Scientist: The target is bacterial dihydrofolate reductase: MIQKTSNVRLSIIVAVDQNNLIGSDLGGLPWKPVQRDKEHFRKYVEGKALLVGRKTFEEMKGWFKSDHMPFVLTRNNQYETGNNAIALNKIEDLFTLAEAKGIKEVVVCGGAEIYEMALNYANLIILTILDDFFDAPRNSKYFATRDELHSMGFKIFKTEKFPQSEKNFVGMSILWLRSDRK

The starting design is a 68-residue minibinder: DDDDEDEEFLAAFFDTLEFLLEELEEENRGLSPRERRRNRRRFIQDLPEQYIYYYNFWRFLFDDDDDD

Co-folded model of the target and the binder:
Amino acid sequence: MIQKTSNVRLSIIVAVDQNNLIGSDLGGLPWKPVQRDKEHFRKYVEGKALLVGRKTFEEMKGWFKSDHMPFVLTRNNQYETGNNAIALNKIEDLFTLAEAKGIKEVVVCGGAEIYEMALNYANLIILTILDDFFDAPRNSKYFATRDELHSMGFKIFKTEKFPQSEKNFVGMSILWLRSDRK
Amino acid sequence: DDDDEDEEFLAAFFDTLEFLLEELEEENRGLSPRERRRNRRRFIQDLPEQYIYYYNFWRFLFDDDDDD
């Protein structure tokens, strides 16, 4: 158990290809959008607080709704987030701040470094797996393998499958994993 | 430092991408869905590779148009 005793749930939402590729240190998405995953992401994060890294925050500027309250995890003490986001130096501070604001769940949206830190605290992982292998970009980054997630105590409790279709150029699955940690 | 250079690079990168996207949206104003898709394919063909990745994420967030 992580030493915090917060009532704030930390959830990870992430999409990978068949090699667990998530993207690049340089940002962006190595595949064109898959409509079902796009809809899934938008629906799950609706009305929820988010945690992102600096690069992901820059990419998502202008997209956030007022109830998204983005928390930005960065080592840069001088990073300017604007009025509608909160910069943090340590992931532990997230839980204190979220609790003080009455926030019950924070959803981690990337990038790779933030996913890696969040795995030590996450209660829920919502993992989209695309049914293809995409070309790895420069400085490619990967999410934890399912074996790694299992050894960290995550277990799949729901699986949804969506075959390739006119609107989804590639098939995909959504795996819902939860941890026993409190 | 290295973090400062990364931040400046990212900002310049996104400023450039934002400019290019504004030009694309202006070109697409009033065009049919088919013509807009054609223009977007040409836009992608002309992009440096890393900008394609940023454009993919931008479409993931903001774009509801058809993929071709």

How does it sit?

Colleague: Its second helix lies along the target's Leu26 to Pro33 loop and reaches target Phe41, Met60 and Trp63. Its first helix meets the target around Lys55 and Glu58. All structures and binding outcomes here are computer predictions, not measurements.

Scientist: The first step mutates the binder with F19V and Q45A. What happens?

Colleague: Neither original residue has a lasting target contact. The pair is predicted to be neutral, and the replacements also stay clear, so the start remains the running best.

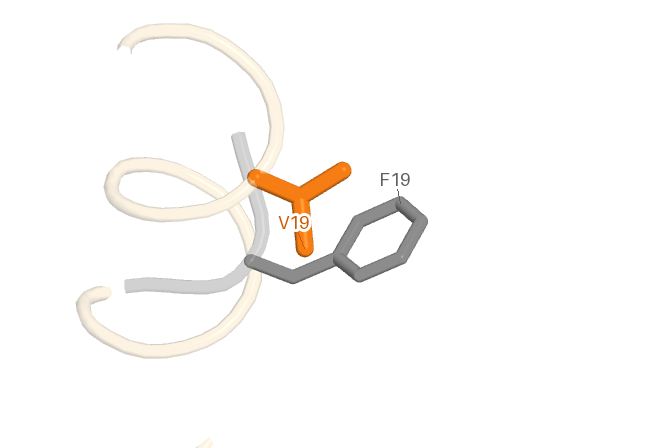
F19V, with the old side chain gray and the new orange; target residues, blue in close-ups, are too distant to appear. These views use one predicted model apiece and draw its polar contacts as dashes; some don't hold up in repeat predictions, and the text doesn't count them.

Scientist: What about F14Y, Y53N and F60E?

Colleague: Binder Phe14 touches target Glu58 and Glu59, Tyr53 covers target Gly28 to Pro30, and Phe60 sits among target Leu29, Pro33, Asp37, Lys38 and Phe41. This is expected to be a far weaker binder, with no reliable pose. Placing glutamate near target Asp37 may contribute.

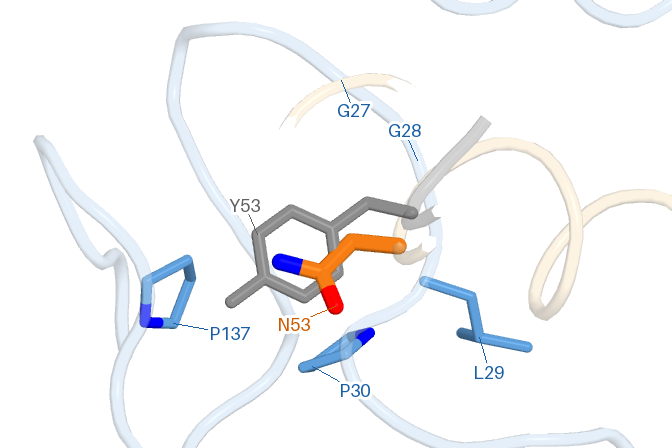
Y53N overlaid on the earlier pose, beside target Leu29, Pro30 and Pro137.

Scientist: And F14K, Y54S, N56E and F60L?

Colleague: Besides those two phenylalanines, this changes binder Tyr54, hydrogen-bonded to target Leu26's backbone, and Asn56, bonded to the backbone of target Leu29 and Trp31. The set is predicted to be strongly deleterious. No dependable pose emerges, perhaps partly because glutamate cannot donate hydrogen bonds as asparagine does.

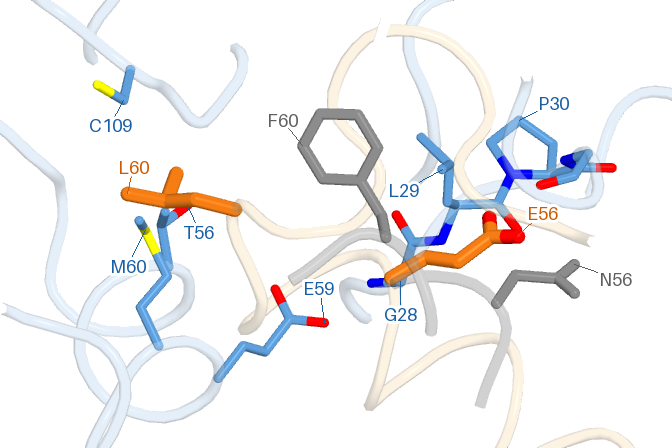
N56E and F60L overlaid on the earlier pose, with target Leu29, Trp31 and Met60.

Scientist: How do D3K, L10Y and L61K fare?

Colleague: Binder Asp3 grazes target Arg54, Leu10 meets target Lys55, and Leu61 rests against target Met60 and Trp63. A much weaker binder is expected, and its placement is uncertain. Lysine plausibly suits Leu61's nonpolar surroundings poorly.

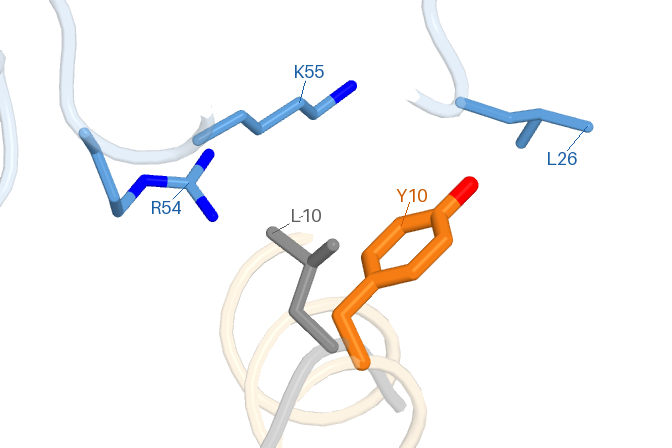
L10Y overlaid on the earlier pose, near target Leu26, Arg54 and Lys55.

Scientist: Next come E7D, N56D, F60Y and F62P.

Colleague: Binder Glu7 contacts target Asn76 and Tyr79, Asn56 and Phe60 hold the target loop, and Phe62 touches target Gly62 and Trp63. Together the mutations are predicted to be highly deleterious, leaving no trustworthy pose. Proline may disrupt the helix end, but no mutation is isolated.

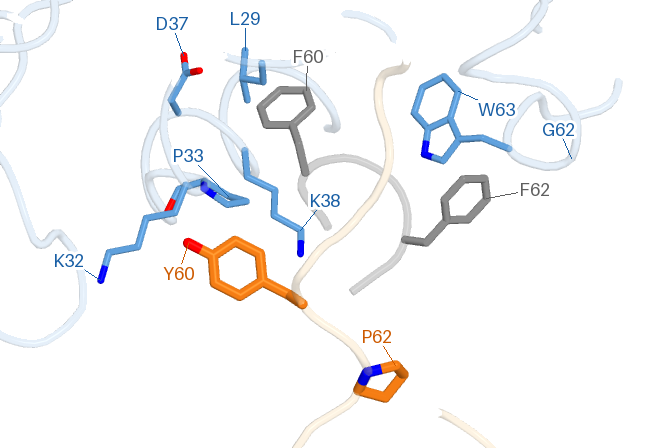
F60Y and F62P overlaid on the earlier pose, with target Pro33, Asp37 and Trp63.

Scientist: What do F14N and Q50R do?

Colleague: Binder Phe14 lies against target Glu58 and Glu59, while Gln50 touches target Leu26 and bonds to Gly27's backbone. The variant is expected to be a stronger binder and becomes the running best. Arg50 bonds to target Leu26's backbone, and Asn14 has no steady contact. The pose shifts, taking binder Leu10 off target Lys55 and bringing binder Phe19 onto target Arg54, Lys55 and Glu58. That repositioning may explain the gain.

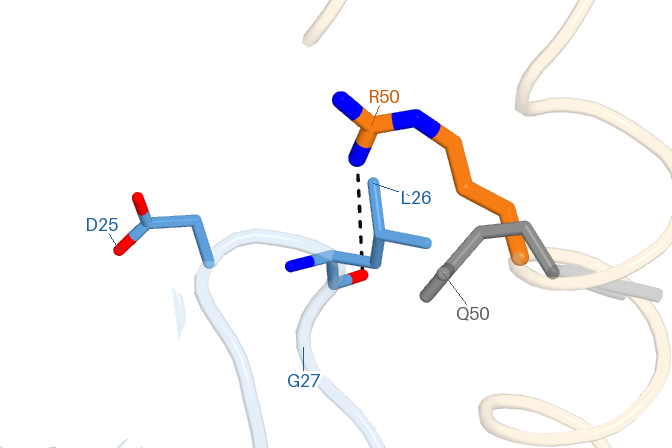
Q50R beside target Asp25, Leu26 and Gly27.

Scientist: From there, what about Y53F, F57A and R59M?

Colleague: Binder Tyr53 lines the target loop, Phe57 spans target Gly28, Leu29, Glu59 and Met60, and Arg59 contacts target Pro33 and Lys38. Predicted binding is far weaker. Phe53 keeps most contacts, but Ala57 reaches only target Gly28, Met59 loses the bond to target Lys38, and binder Phe19 disengages. Losing the ring at 57 is a likely cause.

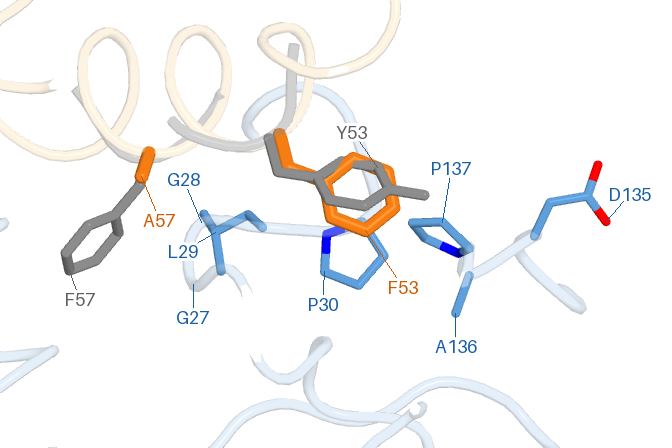
Y53F and F57A with target Gly28, Leu29, Pro30 and Pro137.

Scientist: And T16L, E23D and F60Y?

Colleague: Binder Thr16 skims target Glu58 and Glu59, Glu23 forms a salt bridge with target Arg54, and Phe60 adjoins target Asp37. This step is predicted to be beneficial, and all three carry forward. Leu16 settles against those glutamates, Asp23 keeps the bridge, and Tyr60 hydrogen-bonds to target Asp37 and Val34's backbone. Both fuller packing and the added hydroxyl could help, so the earlier loss with F60Y probably reflects its companions or context.

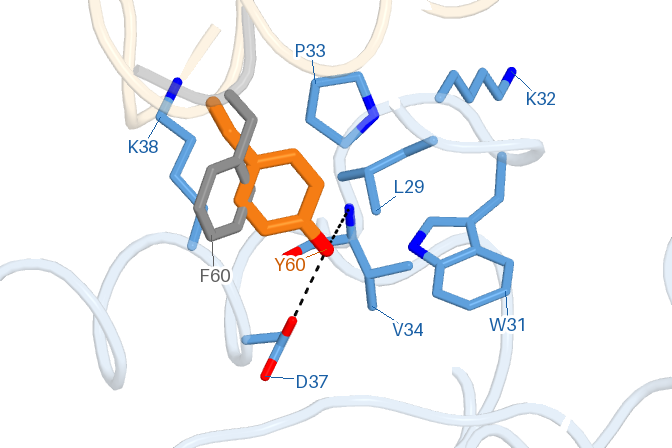
F60Y among target Leu29, Pro33, Val34 and Asp37.

Scientist: What follows from F19R, R50Q and D63E?

Colleague: Binder Phe19 leans on the target's Arg54 helix, Arg50 bonds to target Leu26, and Asp63's backbone bonds to target Lys38 and Arg42. The result is expected to be a much weaker binder. Arg19 has no steady contact, Gln50 returns to target Gly27, and Glu63 loses target Arg42. These losses may add up.

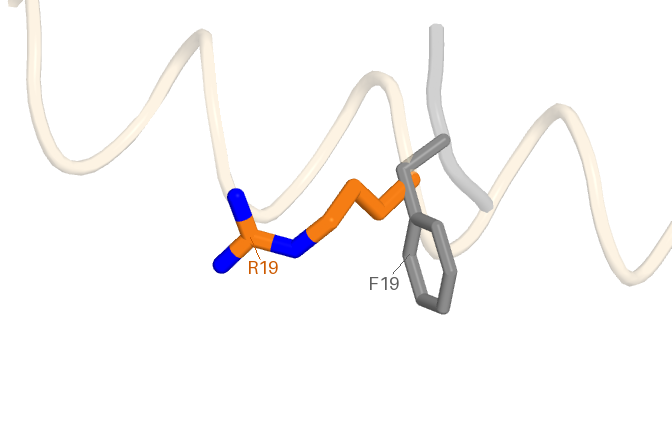
F19R, with the old binder overlaid on the new pose and no target residue close enough to draw.

Scientist: How about F19L, L61A and D63M?

Colleague: Binder Phe19 and Asp63 sit as just described, and Leu61 touches target Met60 and Trp63. The combination is predicted to be severely deleterious, without a credible pose. Alanine may leave a gap in the nonpolar packing.

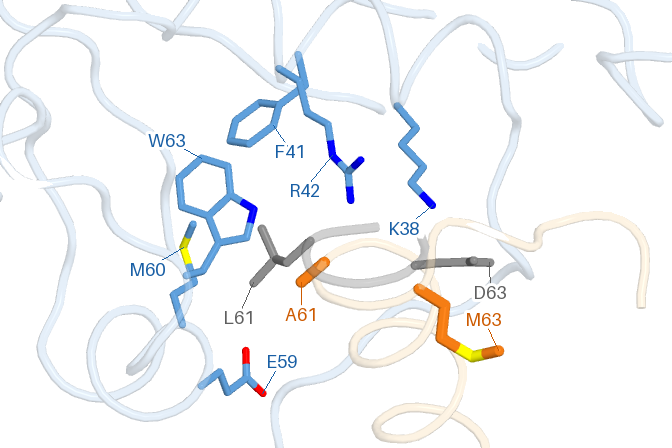
L61A and D63M near target Lys38, Arg42, Met60 and Trp63.

Scientist: And R50E, L61M, F62L and D65N?

Colleague: Binder Arg50 holds target Leu26, Leu61 and Phe62 meet target Trp63, and Asp65 brushes target Lys38. A far weaker binder is expected, and it cannot be placed reliably. Charge reversal at 50 or altered packing around target Trp63 could be responsible.

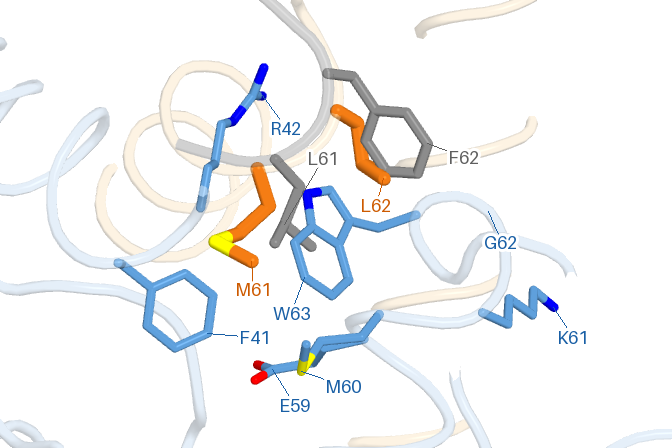
L61M and F62L beside target Met60, Gly62 and Trp63.

Scientist: What of D23E, R50I and L61E?

Colleague: Binder Asp23 pairs with target Arg54, Arg50 with target Leu26, and Leu61 with target Met60 and Trp63. These mutations are predicted to be strongly deleterious. The salt bridge survives, but Ile50 makes no hydrogen bond, and Glu61 leaves target Met60, although it bonds to target Trp63 and touches Phe41. A charge beside those rings may cost more than the bond returns.

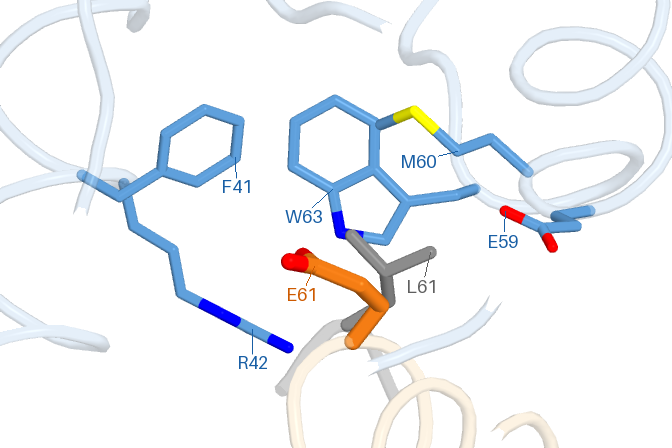
L61E with target Phe41, Arg42, Met60 and Trp63.

Scientist: Next are L20Q and Y53L.

Colleague: Binder Leu20 has no steady partner, while Tyr53 covers target Gly28 to Pro30 and Pro137. The predicted effect is neutral, so the running best stands. Gln20 grazes target Leu26. Leu53 keeps the backbone-to-backbone bond with target Leu29 and touches target Leu26, Gly28 and Pro137, suggesting that a ring is unnecessary here.

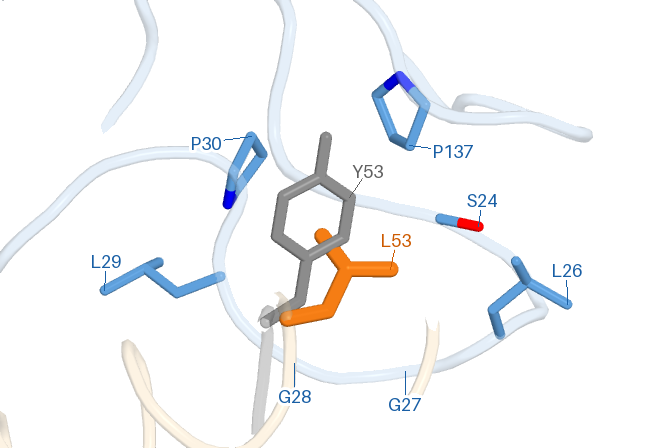
Y53L against target Leu26, Gly28, Leu29 and Pro137.

Scientist: What about R42Q, E49Q, Y53L and D63V?

Colleague: The binder's own Arg42 has no lasting contact, Glu49 touches target Leu26, Tyr53 lines the target loop, and Asp63's backbone bonds to target Lys38 and Arg42. This is expected to be a stronger binder and becomes the running best. Gln42 meets target Arg138, while Gln49 bonds to that residue's backbone and touches target Pro137. Leu53 sits as in the previous step, and Val63 keeps the bond to target Lys38. Since Y53L accompanied a neutral result, the glutamines are plausible contributors.

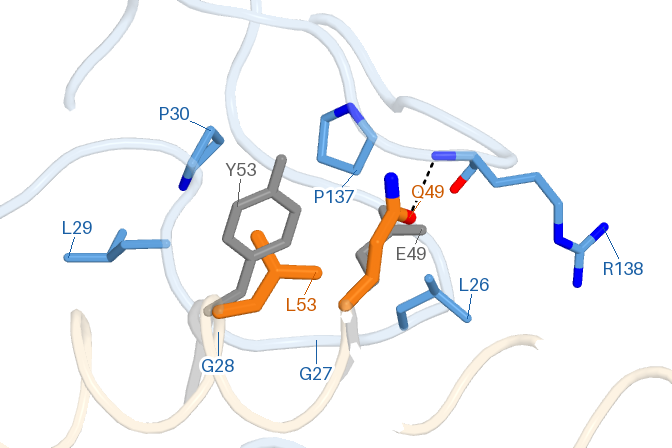
Y53L and E49Q with target Leu26, Pro137 and Arg138.

Scientist: And R50E, L53K, L61V and D64R?

Colleague: Binder Arg50 and Leu53 contact target Leu26, Leu61 meets target Trp63, and Asp64 forms a salt bridge with target Arg42. The step is predicted to be very deleterious, with no reliable pose. Charging the loop contacts and setting arginine against arginine may both hurt.

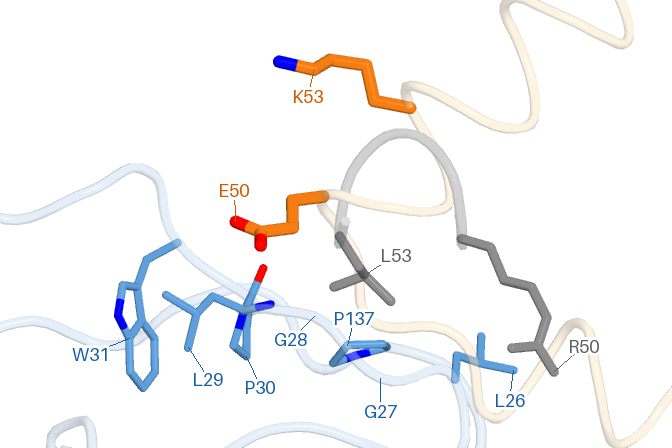
L53K and R50E overlaid on the earlier pose, near target Leu26, Leu29 and Pro137.

Scientist: How do E26D, R41E and Y54F compare?

Colleague: Binder Glu26 and Arg41 lack steady contacts, while Tyr54 touches target Glu59 and bonds to its backbone. Expected binding is about the same, and nothing is kept. Phe54 retains the packing without the bond, so the hydroxyl seems dispensable.

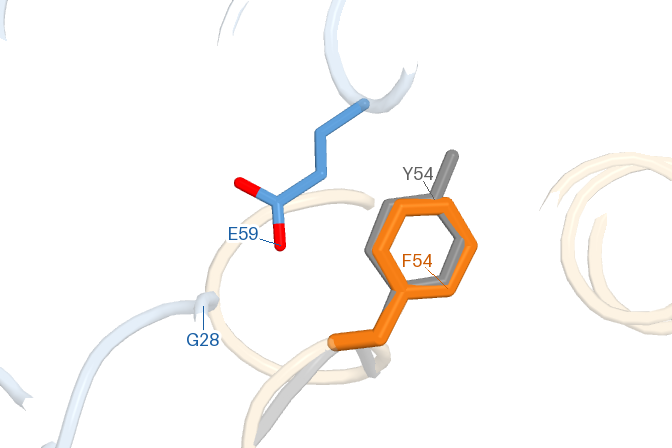
Y54F beside target Gly28 and Glu59.

Scientist: What about F19V and R59Y?

Colleague: Binder Phe19 rests on target Arg54, Lys55 and Glu58, and Arg59 on target Pro33. The pair is predicted to be neutral and is not carried forward. Val19 reaches only target Glu58, while Tyr59 keeps target Pro33 and bonds through its backbone to target Lys38. Either the ring at 19 is optional or Tyr59 compensates.

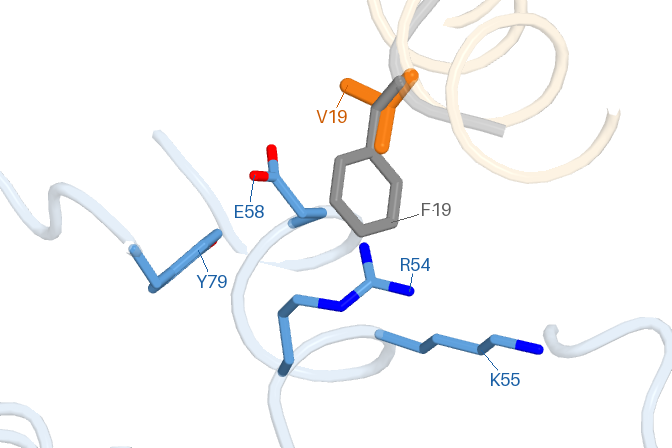
F19V near target Arg54, Lys55, Glu58 and Tyr79.

Scientist: Which design is best overall?

Colleague: The one carrying F14N, T16L, E23D, R42Q, E49Q, Q50R, Y53L, F60Y and D63V is expected to be a far stronger binder than the start, with a confidently modelled interface: DDDDEDEEFLAAFNDLLEFLLEDLEEENRGLSPRERRRNRRQFIQDLPQRYILYYNFWRYLFVDDDDD

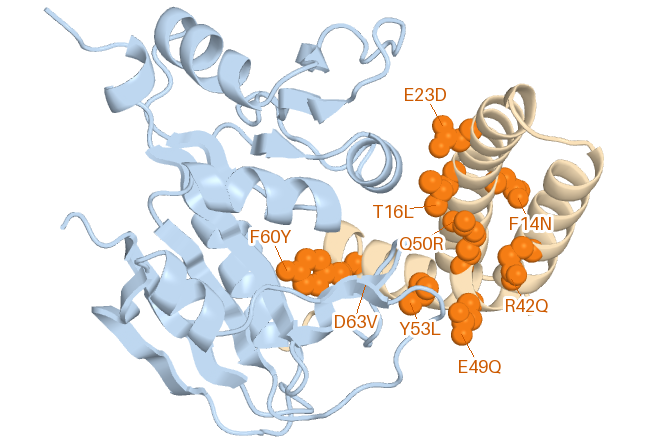
The final complex, with the target pale blue, the binder pale orange and side chains that differ from the start as orange spheres.

Scientist: So what does this target want?

Colleague: The predictions favor a helix that pairs nonpolar packing with hydrogen bonds to the target loop's backbone. On the binder, that means Arg50, leucine or tyrosine at 53, Asn56, aromatic rings at 54, 57 and 60, and Leu61 and Phe62 against target Trp63. Tyrosine at 60 also reaches target Asp37. Around that core, they favor binder Leu16, a nonpolar residue at 19, acids at 23 and 64 facing target arginines, and glutamines at 42 and 49 near target Arg138.

They disfavor variants that shrink binder positions 57 or 61, put charge at 53, 60 or 61, or place acids at 50 or 56. Because the mutations come in groups, each of these preferences remains an inference.